The nanobody in this study covered a mostly helical patch, with neighbouring strand residues, on an antibiotic biosynthesis monooxygenase family protein from Streptomyces. The sequence used may represent just one domain of that protein. All structures and binding changes here were predicted by a computational model, not measured.

Target: MAVFTTVRTEDQSGYSETNARMEDLVKGVPGYLGMDHAQTPGGLGITVGYFRDADALTRWRTDAEHRAAQQRGRDEWYQSYTLHVAKVERRSGFTREFAKADVPESPAVD

Starting nanobody: QVQLVESGGGLVQVGGSLRLSCVVSGSDFDYSLVGWYRQAPGKRREMVADIYESGSANYAGSVKGRFTISRDNAKKTSYLQMNNVKPEDTGVYYCRLVFFDEYWGQGTQVTVSS

Folding the sequences together gives this model.
């Protein structure tokens, strides 16, 4: 997975259009698994991208349109950013559903 | 302070072999695309080969079957094995690393003589 944390500048001209294009492009990358995104009113943004393996992440990171968007971000949209790349060792989740009453939750969940 | 240092260039006869090395320092080598590019005098720099962390490699059509790219992730090193070299293989060979940013080495000269 890749965790991209940004602090944005006040000038966000063209960001929404470019981001929409990047979201469409990444869906076509072999081994892309999805993303989560959060943004605060104070300009802090966090994007978590999920990829099957290192090659899938590298395919996305080396895409020519994505690299151009990143360069424009460095020039115009980001005050600062960090990128952390990590291997997911374990995944767990919960979804509230109709059938939940038929499958009791584990009491060990914190 | 990322540095890419190419070595192994020189003079080689047509049909001969040469091995280029690129040592990376000051950066993570994991999650990177490593590649070799070349530039002949008066021509644009062109891709020769690249290789993913897994060892999955891509080649330009002009070198496929003659050149082999490899990487040693523990040594942060990429190799380009050049076999059956031709006069058109003459040029400056550059190592490229892409992870967050794009980095280039200084280049190493390869000259194929008849």
């Amino acid at each position: 997975m890749a965790v991209f944390t940004t602090v944005r500048t006040e000038d966000q001209s063209g960001y929404s259009e470019t981001n929409a294009r990047m979201e469409d492009l990444v869906k076509g990358v072999p081994g892309y698994l999805g993303m989560d995104h959060a943004q605060t009113p104070g300009g802090l943004g966090i994007t978590v991208g999920y990829f099957r393996d290192a090659d899938a992440l590298t395919r996305w990171r080396t895409d020519a349109e994505h690299r151009a968007a990143q360069q424009r971000g460095r020039d115009e949209w980001y005050q600062s950013y960090t990128l952390h790349v990590a291997k997911v060792e374990r995944r767990s989740g919960f979804t509230r559903e109709f059938a939940k009453a038929d499958v009791p939750e584990s009491p060990a969940v914190d | 302070q990322v540095q890419l240092v190419e070595s192994g260039g020189g003079l080689v006869q047509v049909g001969g072999s040469l091995r280029l090395s690129c040592v990376v320092s000051g950066s993570d080598f994991d999650y990177s695309l490593v590649g070799w590019y070349r530039q002949a005098p008066g021509k644009r720099r062109e891709m020769v080969a690249d290789i993913y962390e897994s060892g999955s490699a891509n080649y330009a059509g002009s070198v496929k079957g003659r050149f082999t790219i490899s990487r040693d992730n523990a040594k942060k090193t990429s190799y380009l094995q050049m076999n059956n070299v031709k006069p058109e293989d003459t040029g400056v060979y550059y190592c490229r690393l892409v992870f967050f940013d794009e980095y280039w080495g200084q280049g190493t000269q390869v000259t194929v003589s008849s």

Numbering runs sequentially along each chain, without an antibody scheme. In the starting complex, the binder's CDR1 loop lay against target Ala54, Thr58, Thr62 and Val85, and CDR2 met Asp55, Thr58 and Arg59. CDR3 reached target Arg61, Thr62, Leu83 and Val85, and came near Arg67. Each variant was made from, and compared with, the best design so far, called the template.

## Variant 1: S32A

Binder Ser32, in CDR1, only grazed target Thr58, and the mutation removed its hydroxyl. S32A was predicted to have essentially no effect on binding. Alanine grazed Thr58 too, suggesting that the hydroxyl contributed little. Elsewhere, binder Val98 gained contact with target Arg67, and binder Phe99 with target Leu57 and Thr58. The template stayed as it was.

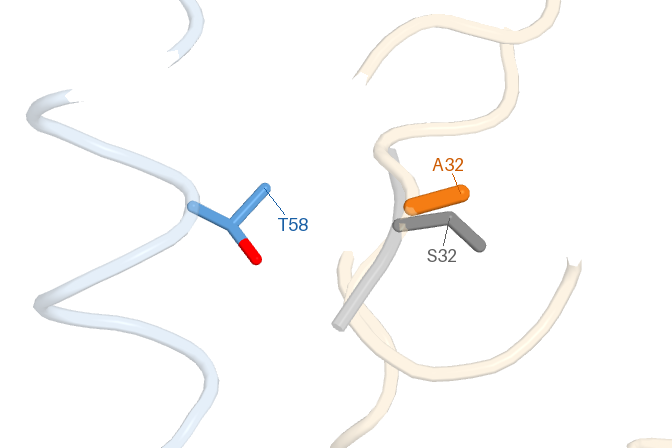
S32A beside target Thr58, with the old side chain in gray, the new one in orange and target residues in blue. Throughout, dashed lines are the polar contacts of just the one model drawn; a bond that most other predictions lack is treated as absent in the text.

## Variant 2: E53R

Binder Glu53, in CDR2, brushed target Ala54 and Asp55, and arginine reversed its charge. In the model, E53R favored binding to the target, and it joined the template.

Arg53 still made only glancing contact. Binder Val98 and Phe99 gained the same contacts as in the neutral S32A variant, while binder Phe100 lost its backbone hydrogen bond to target Arg61. The contacts therefore did not explain the gain. A plausible cause was electrostatic, since a positive charge had replaced a negative one near the target's acidic Asp55.

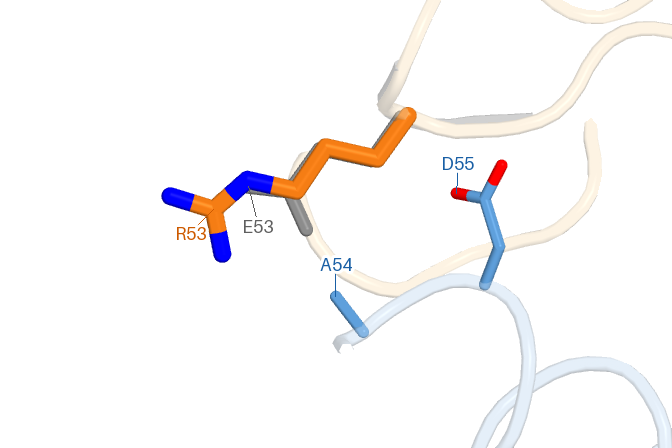
E53R next to target Ala54 and Asp55.

## Variant 3: Y52I

Binder Tyr52, in CDR2, rested against target Asp55, Thr58 and Arg59. The computed outcome of Y52I was a greatly destabilized complex, with no reliable binding position. Short, branched isoleucine probably could not reproduce tyrosine's particular fit across those residues. The mutation was dropped.

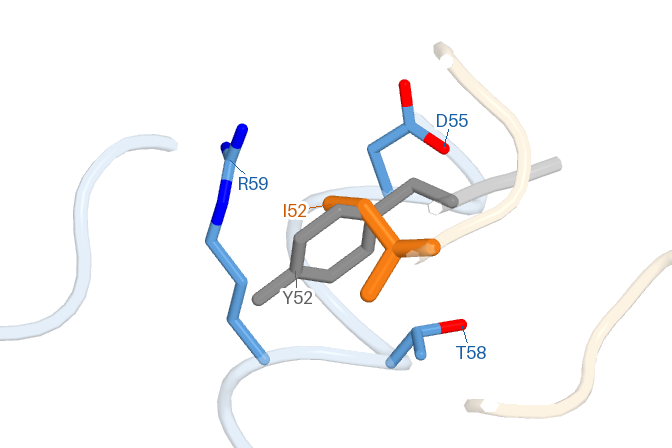
Y52I with target Asp55, Thr58 and Arg59.

## Variant 4: R96N

Binder Arg96, in CDR3, held its positive charge close to that of target Arg67. R96N is best thought of as a neutral mutation for predicted binding. Asn96 made no lasting contact with the target, and binder Phe100 came to rest against target Arg61. Like charges repel, but removing this pairing brought no clear benefit, so it probably cost little. Arg96 was retained.

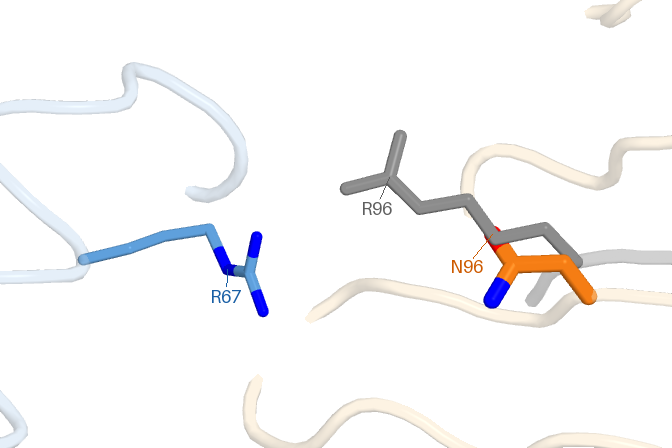
R96N near target Arg67.

## Variant 5: F100W

Binder Phe100, in CDR3, leaned on target Leu83, and tryptophan offered a larger ring system. F100W made no appreciable difference to predicted binding. Yet Trp100 spread across target Phe4, Arg61, Gln70, Tyr81 and Leu83, and formed a hydrogen bond with Tyr81. Broader contact need not mean a better interface, and aromatic bulk was apparently not what limited this position. The template kept phenylalanine.

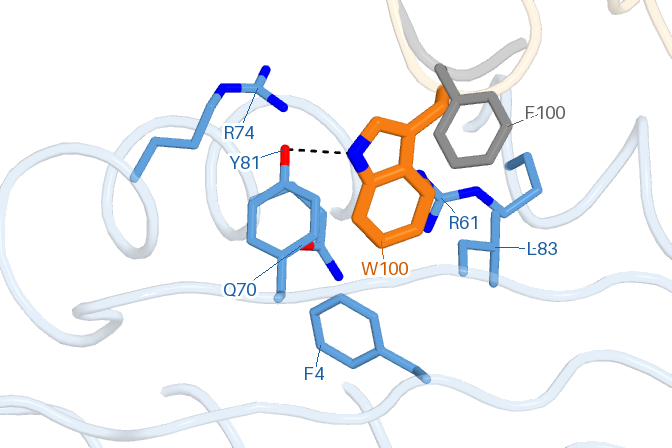
F100W among target Phe4, Arg61, Gln70, Arg74, Tyr81 and Leu83.

## Variant 6: S54Q

Binder Ser54, in CDR2, hydrogen-bonded to target Asp55 through both backbone and side chain. Placing glutamine there strongly disfavored binding in the model, which could not settle on a complex. Glutamine can donate hydrogen bonds, but its longer side chain probably could not do so at the close range that suited serine. Ser54 stayed.

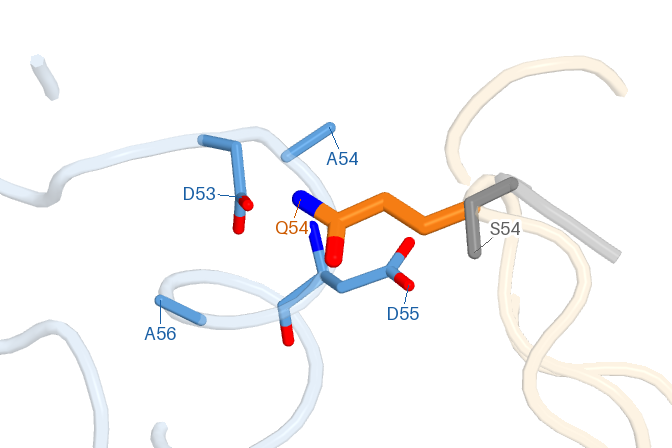
S54Q laid onto the template's pose, with target Asp53, Ala54, Asp55 and Ala56.

## Variant 7: F99L

Binder Phe99, in CDR3, nestled against target Leu57, Thr58, Arg61 and Val85, and its backbone hydrogen-bonded to Arg61. F99L was predicted to destabilize the complex severely, leaving no trustworthy arrangement of the partners. Leucine is also hydrophobic, but it is smaller and lacks a flat ring, so it likely underfilled this largely nonpolar site. It was not adopted.

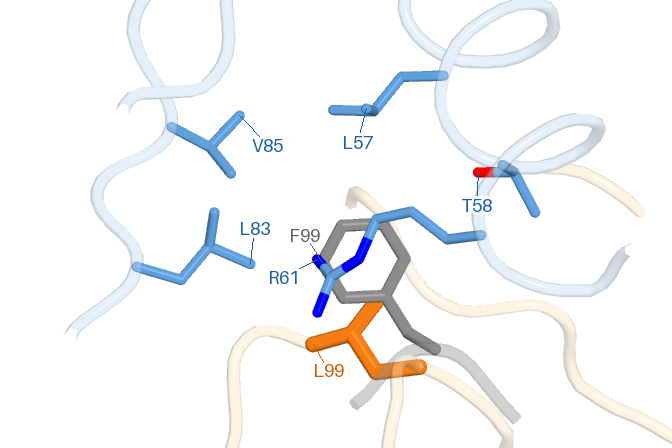
F99L with target Leu57, Thr58, Arg61, Leu83 and Val85.

## Variant 8: S56I

Binder Ser56, in CDR2, made only slight contact with target Asp55. S56I amounted to a major downgrade in predicted binding and was discarded. No dependable pose emerged, which so faint an original contact did not explain. A branched, nonpolar group may have crowded the aspartate or disturbed the shape of the loop.

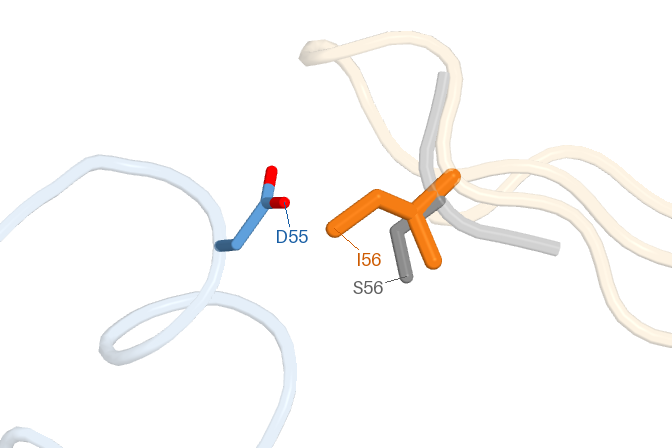
S56I beside target Asp55.

## Variant 9: Y52H

This variant put histidine in place of binder Tyr52, whose side chain lay across target Asp55, Thr58 and Arg59. Y52H sharply weakened predicted binding, and the nanobody could not be placed with confidence. Keeping an aromatic ring was not enough, perhaps because histidine's is smaller and more polar. The template was unchanged.

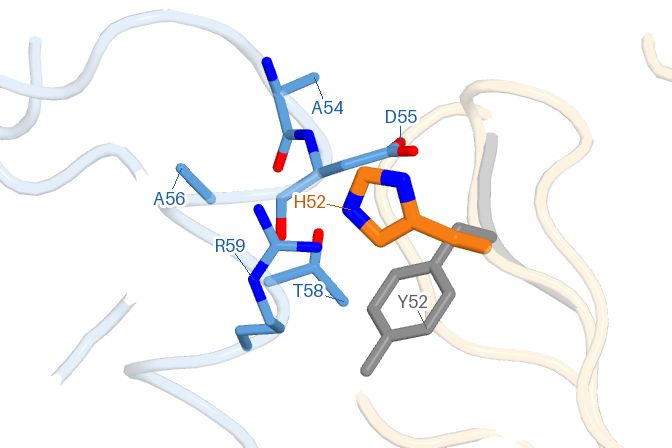
Y52H laid onto the template's pose, with target Ala54, Asp55, Ala56, Thr58 and Arg59.

## Variant 10: L33N

Binder Leu33, in CDR1, sat against target Thr62, and asparagine supplied a polar side chain of similar size. L33N heavily disfavored binding in the prediction, yielding no well-defined complex. The contact probably relied on a snug nonpolar fit, which an amide could not provide. Leucine remained.

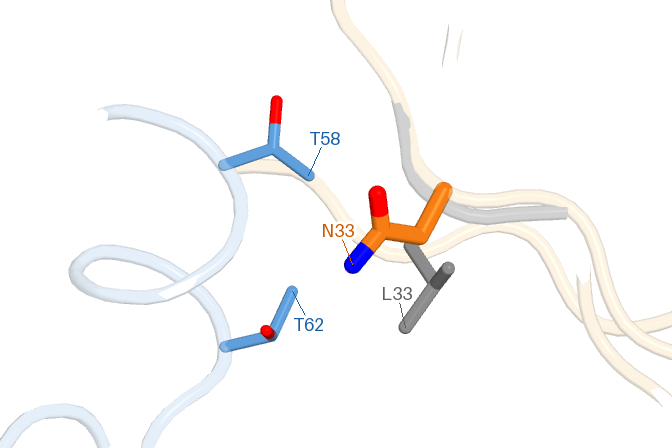
L33N laid onto the template's pose, with target Thr58 and Thr62.

## Variant 11: V98L

Binder Val98, in CDR3, touched target Thr62 and Arg67, and leucine lengthened it by one carbon. The predicted outcome of V98L was a more stable complex. Leu98 had the same partners, so no new contact accounted for the gain. Its extra reach may have fitted better against the threonine's methyl group and the arginine's hydrocarbon stem. The template now carried E53R and V98L.

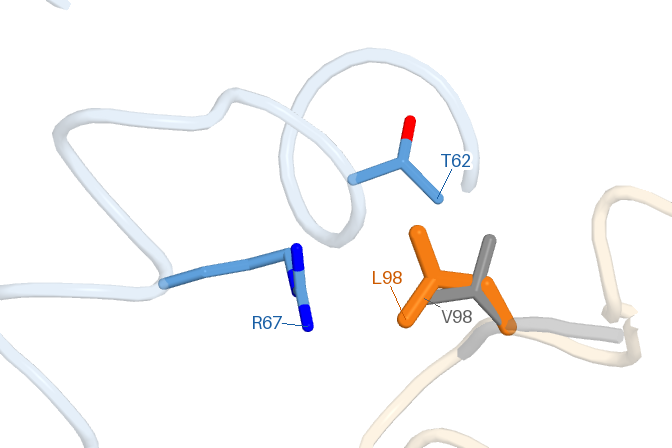
V98L against target Thr62 and Arg67.

## Variant 12: L33Y

Here tyrosine replaced binder Leu33 at its contact with target Thr62. L33Y was a steep downgrade in modelled binding, with no convincing pose, and was set aside. The ring was probably too bulky. Taken with L33N, this suggested that the position needed both leucine's size and its nonpolar character.

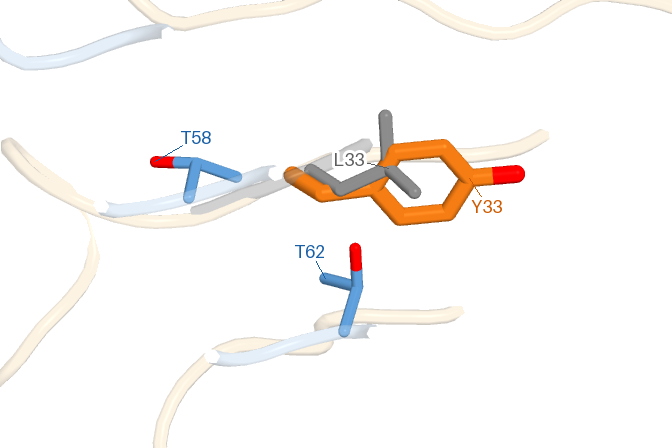
L33Y near target Thr58 and Thr62.

## Variant 13: S54K

Lysine replaced binder Ser54, the hydrogen-bonding partner of target Asp55. S54K was predicted to weaken binding greatly, and the model found no reliable placement for it. Lysine can pair with aspartate, but here charge apparently could not make up for losing serine's compact geometry. The mutation was not kept.

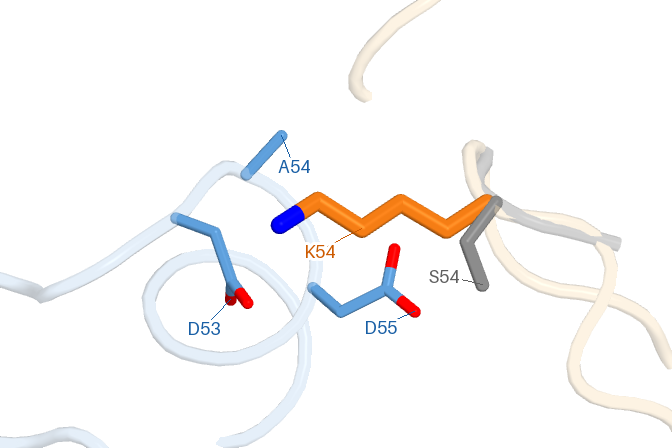
S54K laid onto the template's pose, with target Asp53, Ala54 and Asp55.

## Variant 14: Y52W

Tryptophan enlarged the ring at binder Tyr52, which contacted target Asp55, Thr58 and Arg59. In the model, Y52W strongly disfavored binding and left the pose uncertain. Branched, smaller aromatic and larger aromatic replacements had now all fared badly, pointing to a specific need for tyrosine's shape and possibly its hydroxyl. Tyr52 was retained.

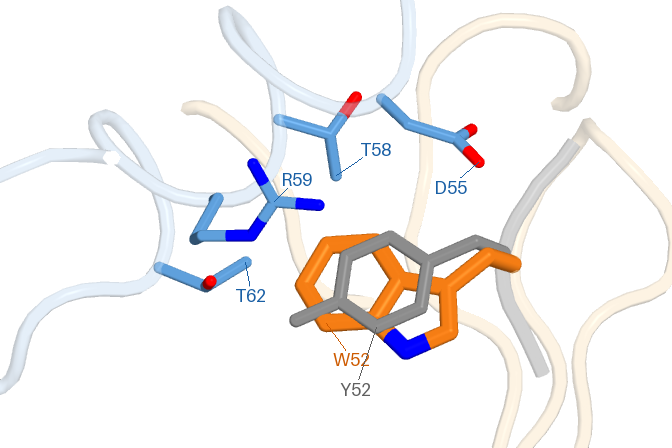
Y52W with target Asp55, Thr58, Arg59 and Thr62.

## Variant 15: L98D

Binder Leu98 lay against target Thr62 and Arg67, and aspartate introduced a negative charge there. The computed outcome of L98D was a less stable complex, so the template kept leucine.

Asp98 still touched Thr62 and formed a salt bridge with Arg67, which also gained hydrogen bonds to the backbone of binder Phe99 and Phe100. Binder Arg96 was no longer close to Arg67. However, binder Glu102 lost the salt bridge it had made with Arg67 in the template, and Phe99 lost contact with target Leu83. One salt bridge had thus replaced another, probably at the expense of useful nonpolar packing.

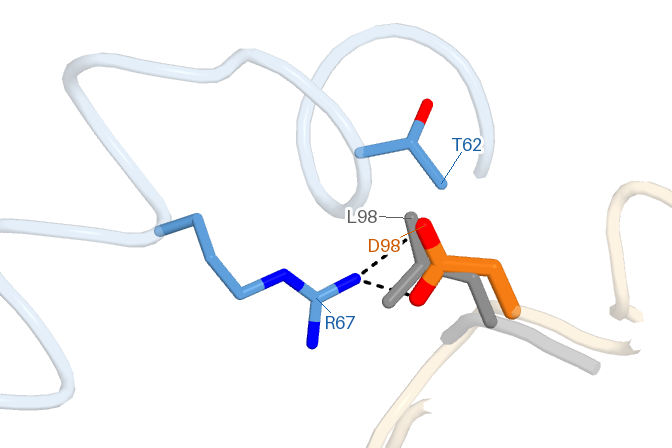
L98D against target Thr62 and Arg67.

## Variant 16: S54H

Histidine was tried at binder Ser54, where backbone and hydroxyl both bonded to target Asp55. S54H counted as a large downgrade in predicted binding, gave no credible complex, and was dropped. Like glutamine and lysine, histidine is polar but larger than serine, so limited room was the likely common problem.

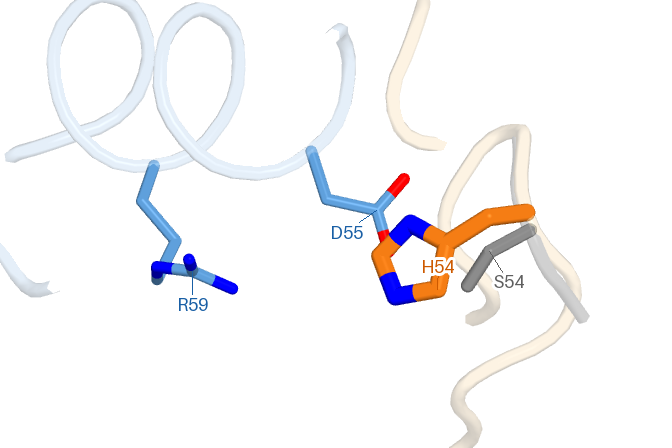
S54H laid onto the template's pose, with target Asp55 and Arg59.

## Variant 17: R96W

Tryptophan replaced binder Arg96, the positive residue near target Arg67. R96W greatly weakened predicted binding and was not carried forward.

Trp96 did not engage the target consistently. Binder Phe100 gained contact with target Gln70, but binder Phe99 lost target Leu57 and Val85, and the salt bridge from binder Glu102 to Arg67 disappeared. Because asparagine had been tolerated, losing the charge was an unlikely cause. More probably, the bulky ring shifted CDR3 and unseated Phe99.

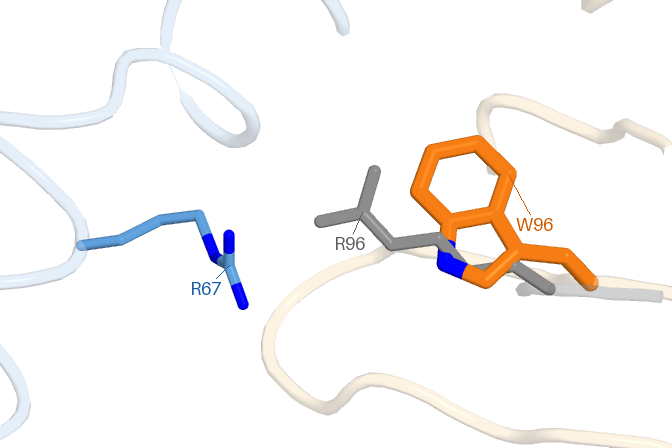
R96W near target Arg67.

## Variant 18: F100D

In the current template, binder Phe100 contacted target Arg61, Tyr81 and Leu83. Aspartate exchanged its ring for a small acidic group. F100D was predicted to favor binding to the target and entered the template.

Asp100 gave up the ring's packing and formed a salt bridge with Arg61, while binder Glu102 lost its bridge to target Arg67. Since a larger ring had made no difference, charge pairing with Arg61 probably mattered more here than contact area.

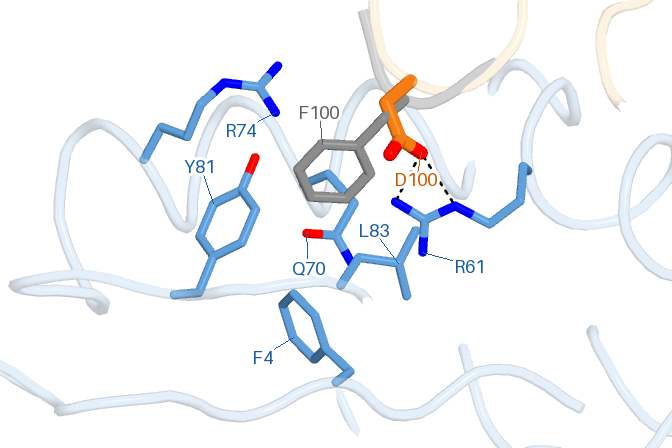
F100D among target Phe4, Arg61, Gln70, Arg74, Tyr81 and Leu83.

## What the predictions favored

The best design combined E53R, V98L and F100D. It was predicted to bind far better than the starting nanobody, although its modelled interface was only moderately confident.

Final nanobody: QVQLVESGGGLVQVGGSLRLSCVVSGSDFDYSLVGWYRQAPGKRREMVADIYRSGSANYAGSVKGRFTISRDNAKKTSYLQMNNVKPEDTGVYYCRLLFDDEYWGQGTQVTVSS

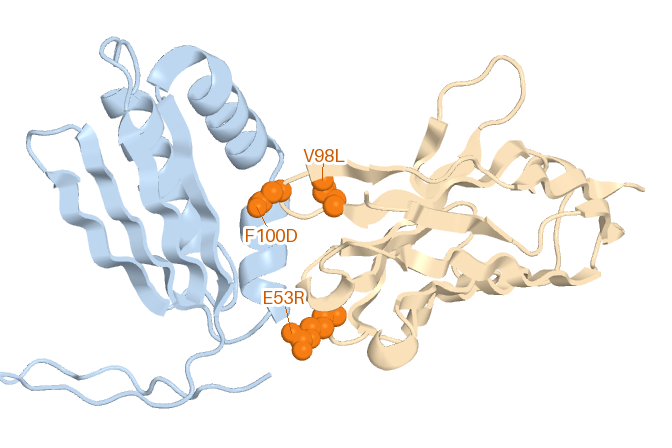
The final complex, with the target in pale blue, the binder in pale orange and the side chains that differ from the start as orange spheres.

Around target Asp55, the predictions favored a precisely fitted CDR2: tyrosine at binder position 52, and small serines at 54 and 56. They preferred arginine to glutamate at binder position 53, which in the final model touched target Ala54 and bonded to Asp55 through its backbone.

The nonpolar part of the interface centered on binder Phe99, against target Leu57, Thr58, Arg61, Leu83 and Val85. Binder Tyr31, never varied, covered target Ala54, Leu57 and Val85, with a backbone hydrogen bond to Thr58. Beside target Thr62, leucine was favored at both binder positions 33 and 98. An acidic side chain was favored at binder position 100, facing target Arg61.

The predictions argued against enlarging binder Ser54 or Ser56, replacing Tyr52 or Leu33, shrinking Phe99, placing a bulky ring at position 96, or trading Leu98 for an acid. On this surface, they favored closely fitting side chains, with charge added only at selected positions.